# Fitting a nanobody to Cgi121

How does a binder cover greasy side chains while satisfying the charges beside them? This site on Cgi121, an EKC/KEOPS complex subunit from Schizosaccharomyces pombe, poses that problem: its helices and loops mix leucines and aromatic rings with acids and bases. All structures and binding outcomes here are computed predictions, and none has been measured.

The target sequence: MILPLFPETQVHVFVYENVSNCAAIHEQLISQNPIYDYAFLDAATILYKKQVYSAIIRALEDRRDEQMKTKTIHSEVILSLSPKTEISSAFRQFSMTKKSKNIVVVKIDSKLTEEEEFERLDKLVEGNRVEFSDEELQKLIDFKVLKKNYKLDPSTLENPLASILSSIALRGYS

The starting nanobody: QVQLVESGGGLVQAGGSLRLSCAASGRTFSSYAMAWFRRAPGKEREFVAAISWRGGSTFYTDSVKGRFTISRDHAKNTVSLQMNSLRPEDTAVYYCAAEPGYSLFDTASEYDHWGQGTRVTVSA

Modelled complex:
Amino acid sequence: MILPLFPETQVHVFVYENVSNCAAIHEQLISQNPIYDYAFLDAATILYKKQVYSAIIRALEDRRDEQMKTKTIHSEVILSLSPKTEISSAFRQFSMTKKSKNIVVVKIDSKLTEEEEFERLDKLVEGNRVEFSDEELQKLIDFKVLKKNYKLDPSTLENPLASILSSIALRGYS
Amino acid sequence: QVQLVESGGGLVQAGGSLRLSCAASGRTFSSYAMAWFRRAPGKEREFVAAISWRGGSTFYTDSVKGRFTISRDHAKNTVSLQMNSLRPEDTAVYYCAAEPGYSLFDTASEYDHWGQGTRVTVSA
Repeated sequence: MILPLFPETQVHVFVYENVSNCAAIHEQLISQNPIYDYAFLDAATILYKKQVYSAIIRALEDRRDEQMKTKTIHSEVILSLSPKTEISSAFRQFSMTKKSKNIVVVKIDSKLTEEEEFERLDKLVEGNRVEFSDEELQKLIDFKVLKKNYKLDPSTLENPLASILSSIALRGYS
Repeated sequence: QVQLVESGGGLVQAGGSLRLSCAASGRTFSSYAMAWFRRAPGKEREFVAAISWRGGSTFYTDSVKGRFTISRDHAKNTVSLQMNSLRPEDTAVYYCAAEPGYSLFDTASEYDHWGQGTRVTVSA
């Protein structure tokens, strides 16, 4: 996937359901194993493709402008999902944990085709790949978690996408 | 709901300049990516230019680079397209489009909100 604003940056996004080895992946992330250089997100927190792309774009803008708050572009994507500026809160709320069952995995600056990157990732993740689509994400979301993370109330539930994307866009400006 | 109203279209001679404006409704304007598309007679809408919700990122279709400039004014809730060195092939109806968040794709289907358009005619 090539984003028009960042035409030289190749991005891949994968969705896995029924992942059995999140604890093992989590240990590798803590160990900073370079083979695991992806953003691993808990799918229970992701409802829309545009939610993920908005966080990616914000992270890439902050990298371009030398305004990143975290050490890697992948950790910056995790921060960029959050409506708040606190790094630890963003990771607690959006990162895959040992208890996660479904995940969204982001690779930025890939040198590989989607299929080649998938072949690498599929060796690391013990789960079933599904399409990165709003239809599949809707099956994996936890609406209680979503409402809490973005402080959605009954008035915003009619159009949660706009409220979520505004939260990502306006973080630090409101 | 976001409402968009374009203005500034008209007739201009080749080599001339024109400035289009798009007035956007509401305080949510600052969280929307904005774009200009155009439709020439007998053709599909094509991407012209886009600007990010923070206003710091812009991009253009190749045929207008160096001639057109997109900008936004958050205080007035407007986005503008300054069109210089106009050519007859720039003749089209120009549409303002908006998408919540980031949507800087050059594909019309990614944009949820559209204005009614303003006609630009460039005579030889």

Numbering is sequential along each chain, with no antibody scheme. Each candidate carries substitutions in the incumbent, the best binder so far.

## Around the target's C-terminal helix

Q: Compared with the incumbent, does the Y32L, H113Y candidate have improved predicted binding?

A: No, it probably declines. Tyr32 in CDR1 only grazes the target's Ala162, and His113 in CDR3 has no stable partner. The candidate cannot be placed reliably, so contacts offer no explanation.

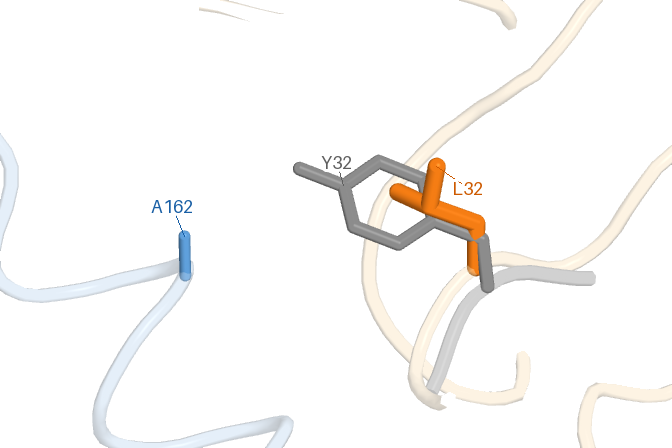
Y32L near target Ala162, with the old side chain gray, the new one orange and the target blue. The close-ups each come from a single predicted structure, whose polar contacts are dashed; the description keeps to bonds found in a majority of the models.

Q: Would swapping the incumbent for the W53F, H113Y candidate improve our hit?

A: No, the predicted change is lateral, and the incumbent stays. Trp53 in CDR2 rests on the target's Ala169 and hydrogen-bonds to its backbone. Phenylalanine lacks that donor, but the candidate's pose is too uncertain to interpret.

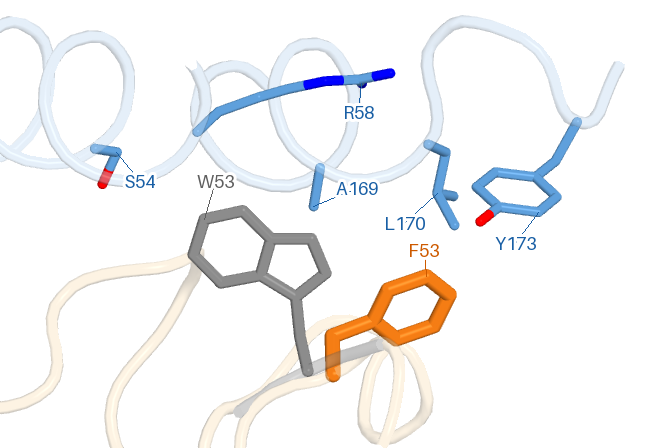
W53F among target Ser54, Arg58, Ala169, Leu170 and Tyr173.

Q: Would S31G with S103A help or hurt the interaction?

A: Help, by a large predicted margin, and both are kept. In CDR1, Gly31 gives up serine's hydrogen bond to target Ser166 and merely brushes that residue, Ala169 and Leu170. In CDR3, Ala103 just reaches target Leu5, where serine had no steady partner. Binder Arg54 gains a hydrogen bond to target Gln67, while Trp53 stops packing against target Ala169. Shedding a hydroxyl may make burial cheaper, but neither substitution is tested alone.

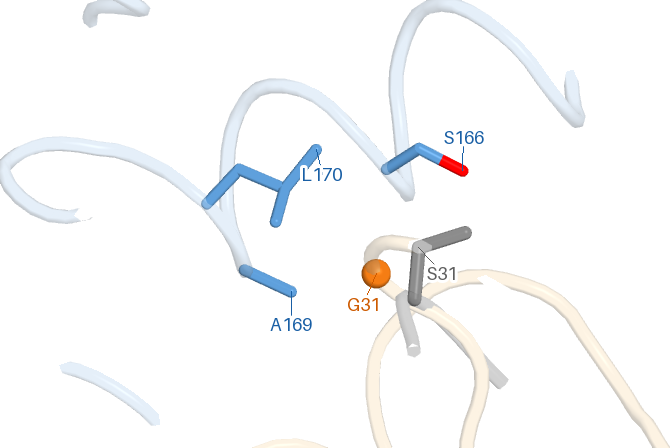
S31G beside target Ser166, Ala169 and Leu170.

Q: Does A103S with H113Y improve modelled binding over the incumbent?

A: No, it declines sharply. The incumbent's Ala103 lightly touches target Leu5, whereas the candidate has no dependable pose. Position 103 may prefer a nonpolar side chain, though the second substitution clouds that inference.

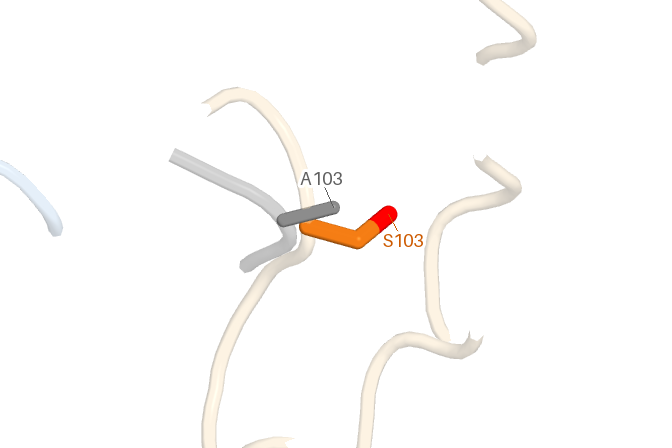
A103S, with no target residue close enough to draw.

Q: Would trading the incumbent for S30K with W53S improve our hit?

A: No, it is predicted to be a sideways move. Binder Ser30 and Trp53 both lie against target Leu170. Their replacements only skim the target, Lys30 at Leu170, Tyr173 and Ser174, and Ser53 at Ala169. New contacts, including a hydrogen bond from the Gly31 backbone to target Ser166, may compensate.

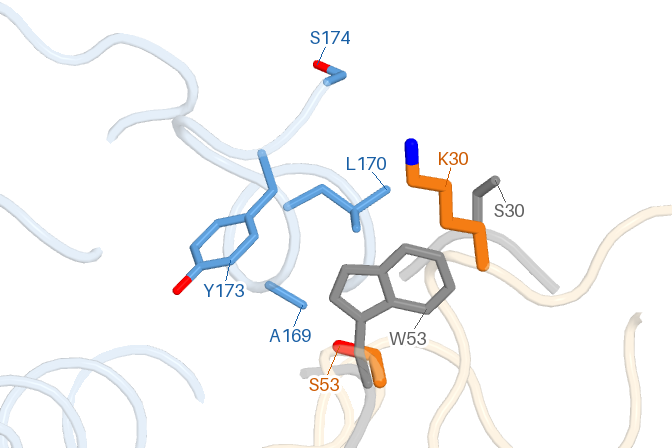
S30K and W53S near target Ala169, Leu170, Tyr173 and Ser174.

## The target's N-terminal loop and Leu170

Q: Would G31S, F59W and H113Y together help or hurt?

A: Neither, really, in the prediction. Ser31 recovers its hydrogen bond to target Ser166, and Trp59 in CDR2 covers target Pro4 and Leu5 as phenylalanine does. Binder Arg54 loses salt bridges to target Glu61 and Asp62 but escapes the like charge of Arg58. Gains and losses may cancel.

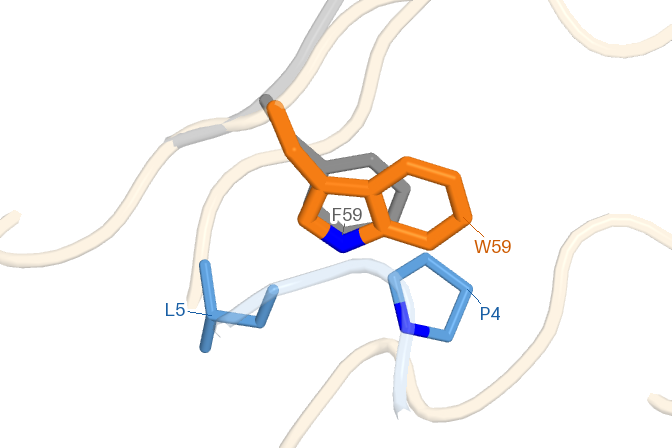
F59W beside target Pro4 and Leu5.

Q: Against the incumbent, is binding expected to improve with S30K, A50S and H113Y?

A: No, it probably declines. Lys30 leans on target Leu170 as serine does, and binder positions 50 and 113 have no steady target partner before or after. Binder Ser57 loses its packing against target Leu5, a possible cost that cannot be assigned to one substitution.

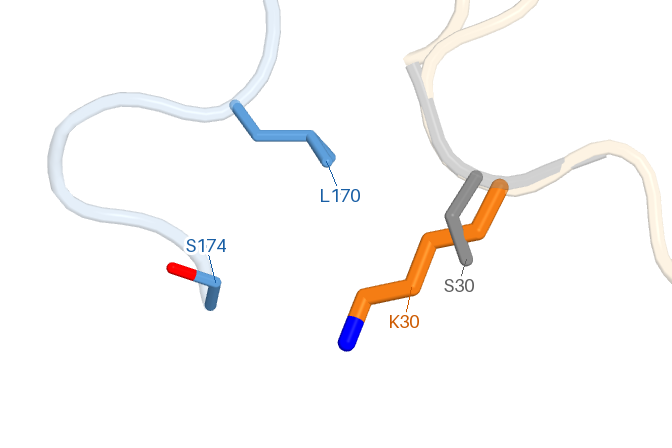
S30K near target Leu170 and Ser174.

Q: Would adopting S30T with D106P improve our hit?

A: Yes, a large predicted improvement, and both carry forward. Thr30 still meets target Leu170, and Pro106 in CDR3 grazes target Pro4 as aspartate did. Binder Tyr102 gains packing against target Leu5, although polar links to target Gln67 and Lys50 disappear. Threonine's methyl may suit the leucine, and proline may stiffen the loop, but the contacts alone do not explain so large a gain.

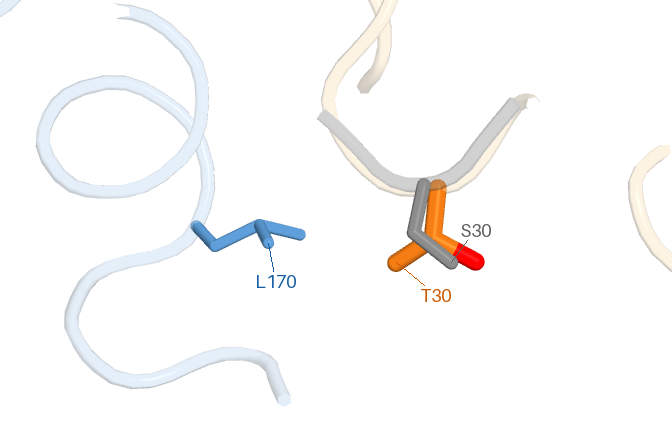
S30T beside target Leu170.

Q: Would H113Y alone help or hurt?

A: Neither, really: predicted binding holds level, and histidine stays. Neither ring makes lasting contact with the target. This suggests that the earlier setbacks involving H113Y come from its companions, although those candidates have different backgrounds.

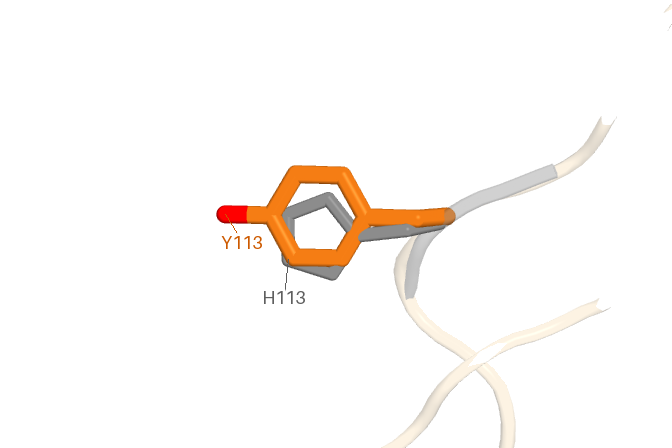
H113Y, with no target residue near enough to show.

Q: Does the T30S, G31S, H113Y candidate improve on the incumbent's computed binding?

A: No, it falls a long way. Ser30 keeps only a faint touch on target Leu170, and binder Tyr102 leaves target Leu5. Ser31 regains its hydrogen bond to target Ser166, and binder Glu99 its salt bridge to target Lys50, without rescuing the candidate. Since G31S is tolerated in an earlier combination, losing threonine is a plausible cause, though not an isolated one.

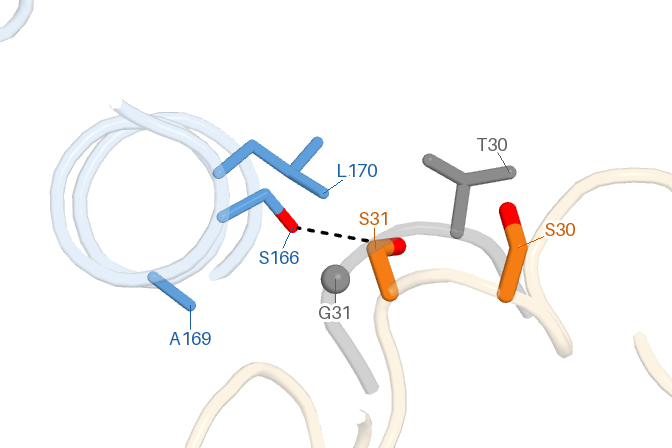
G31S and T30S near target Ser166, Ala169 and Leu170.

## The target's charged helix and its surroundings

Q: Would replacing the incumbent with the G56S, S57A, L104I candidate improve our hit?

A: Yes, a predicted improvement, and all three are kept. In CDR2, Ser56 retains glycine's backbone hydrogen bond to target Arg64 and adds bonds to Glu61 and Asp65. Ala57 trades serine's hydrogen bonds to target Glu61 and Arg64 for packing against Glu61. In CDR3, Ile104 keeps leucine's contacts with target Lys50 and Tyr53 and also reaches Ile57, while binder Phe105 loses target Leu3. The relocated hydroxyl may serve the acids better, or isoleucine's branching may fit the helix better.

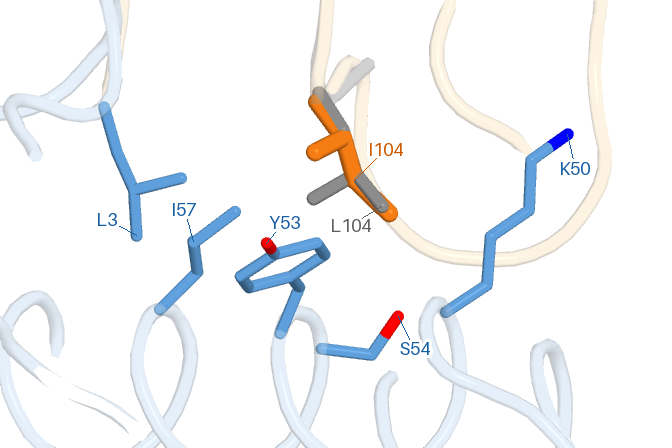
L104I among target Leu3, Lys50, Tyr53, Ser54 and Ile57.

Q: Would T30K with P106S help or hurt?

A: Hurt slightly, by prediction. Lys30 maintains the packing against target Leu170, and Ser106 brushes target Pro4 as proline does. With contacts so similar, the small cost may reflect more flexible residues.

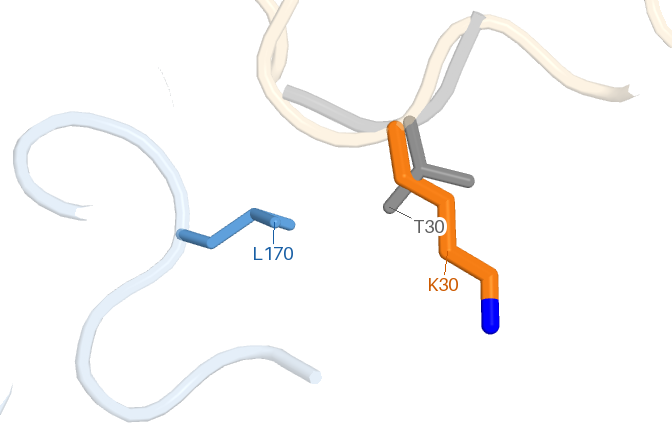
T30K beside target Leu170.

Q: Relative to the incumbent, do T30K, P106N and S109D improve predicted binding?

A: No, it declines. Lys30 again preserves the contact with target Leu170, Asn106 settles more fully onto target Pro4, and position 109 in CDR3 remains without a steady partner. Binder Ala57 even gains target Phe6, so the contacts do not account for the decline.

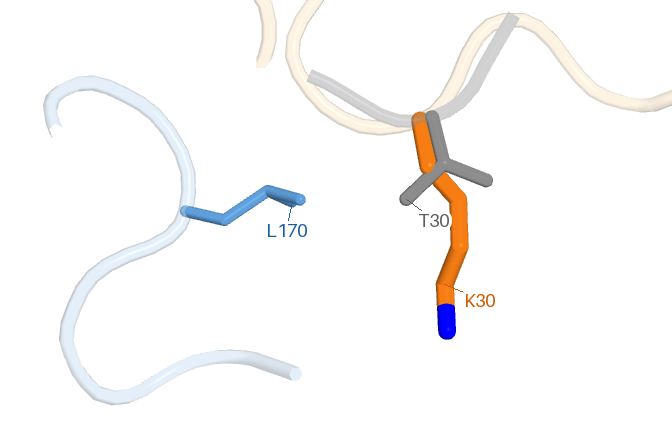
T30K with target Leu170.

Q: Would swapping in A50T improve our hit?

A: No, the modelled change is lateral, so alanine stays. Thr50 in CDR2 just reaches target Leu5, where alanine has no stable contact. Binder Pro106 packs more closely against target Pro4, but binder Arg54 loses its salt bridge to target Glu61, perhaps an even trade.

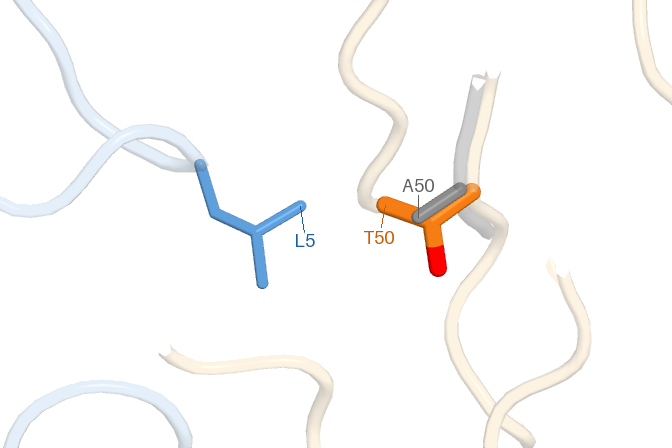
A50T near target Leu5.

Q: Would F105Y help or hurt the interaction?

A: Hurt, and the predicted loss is large. Phe105 in CDR3 nestles against target Met1 and Tyr53, while the tyrosine candidate finds no reliable pose. The only difference is a hydroxyl, which presumably lacks either room or a hydrogen-bond partner in this nonpolar patch.

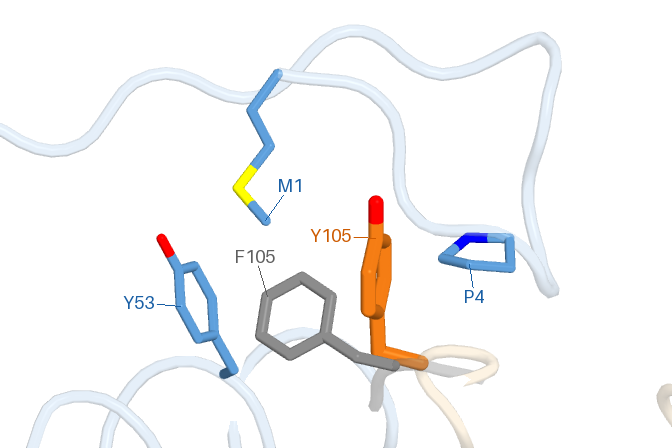
F105Y near target Met1, Pro4 and Tyr53.

## The whole interface

The best design carries S30T, S31G, G56S, S57A, S103A, L104I and D106P, and is predicted to bind far better than the start.

Its sequence: QVQLVESGGGLVQAGGSLRLSCAASGRTFTGYAMAWFRRAPGKEREFVAAISWRGSATFYTDSVKGRFTISRDHAKNTVSLQMNSLRPEDTAVYYCAAEPGYAIFPTASEYDHWGQGTRVTVSA

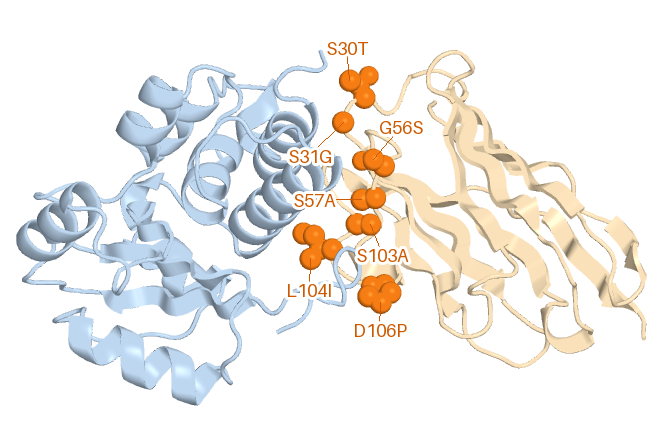
The final complex, with the target pale blue, the binder pale orange and side chains that differ from the start as orange spheres.

What does this target want? The predictions favor a largely nonpolar CDR3 surface: Phe105 on target Met1 and Tyr53, Ile104 on target Lys50, Tyr53 and Ile57, and Pro100 on target Ala162 and Leu165. Binder Tyr102 lies along the charged helix and hydrogen-bonds to target Glu61, while binder Glu110 pairs with target Lys50.

In CDR2, they favor donors and positive charge facing the acids. Binder Arg54 forms salt bridges with target Glu61, Asp62 and Asp65, supported by the binder's Ser52 and Ser56. An aromatic ring at binder position 59 covers target Pro4 and Leu5, whereas Trp53 appears replaceable.

They also favor Thr30 against target Leu170 together with Pro106, and small Gly31 together with Ala103, each supported as a pair. They argue against tyrosine at 105 and, less directly, serine at 103, and no candidate with Lys30 comes out ahead. An added hydrogen bond or contact is not by itself a reason to expect tighter binding.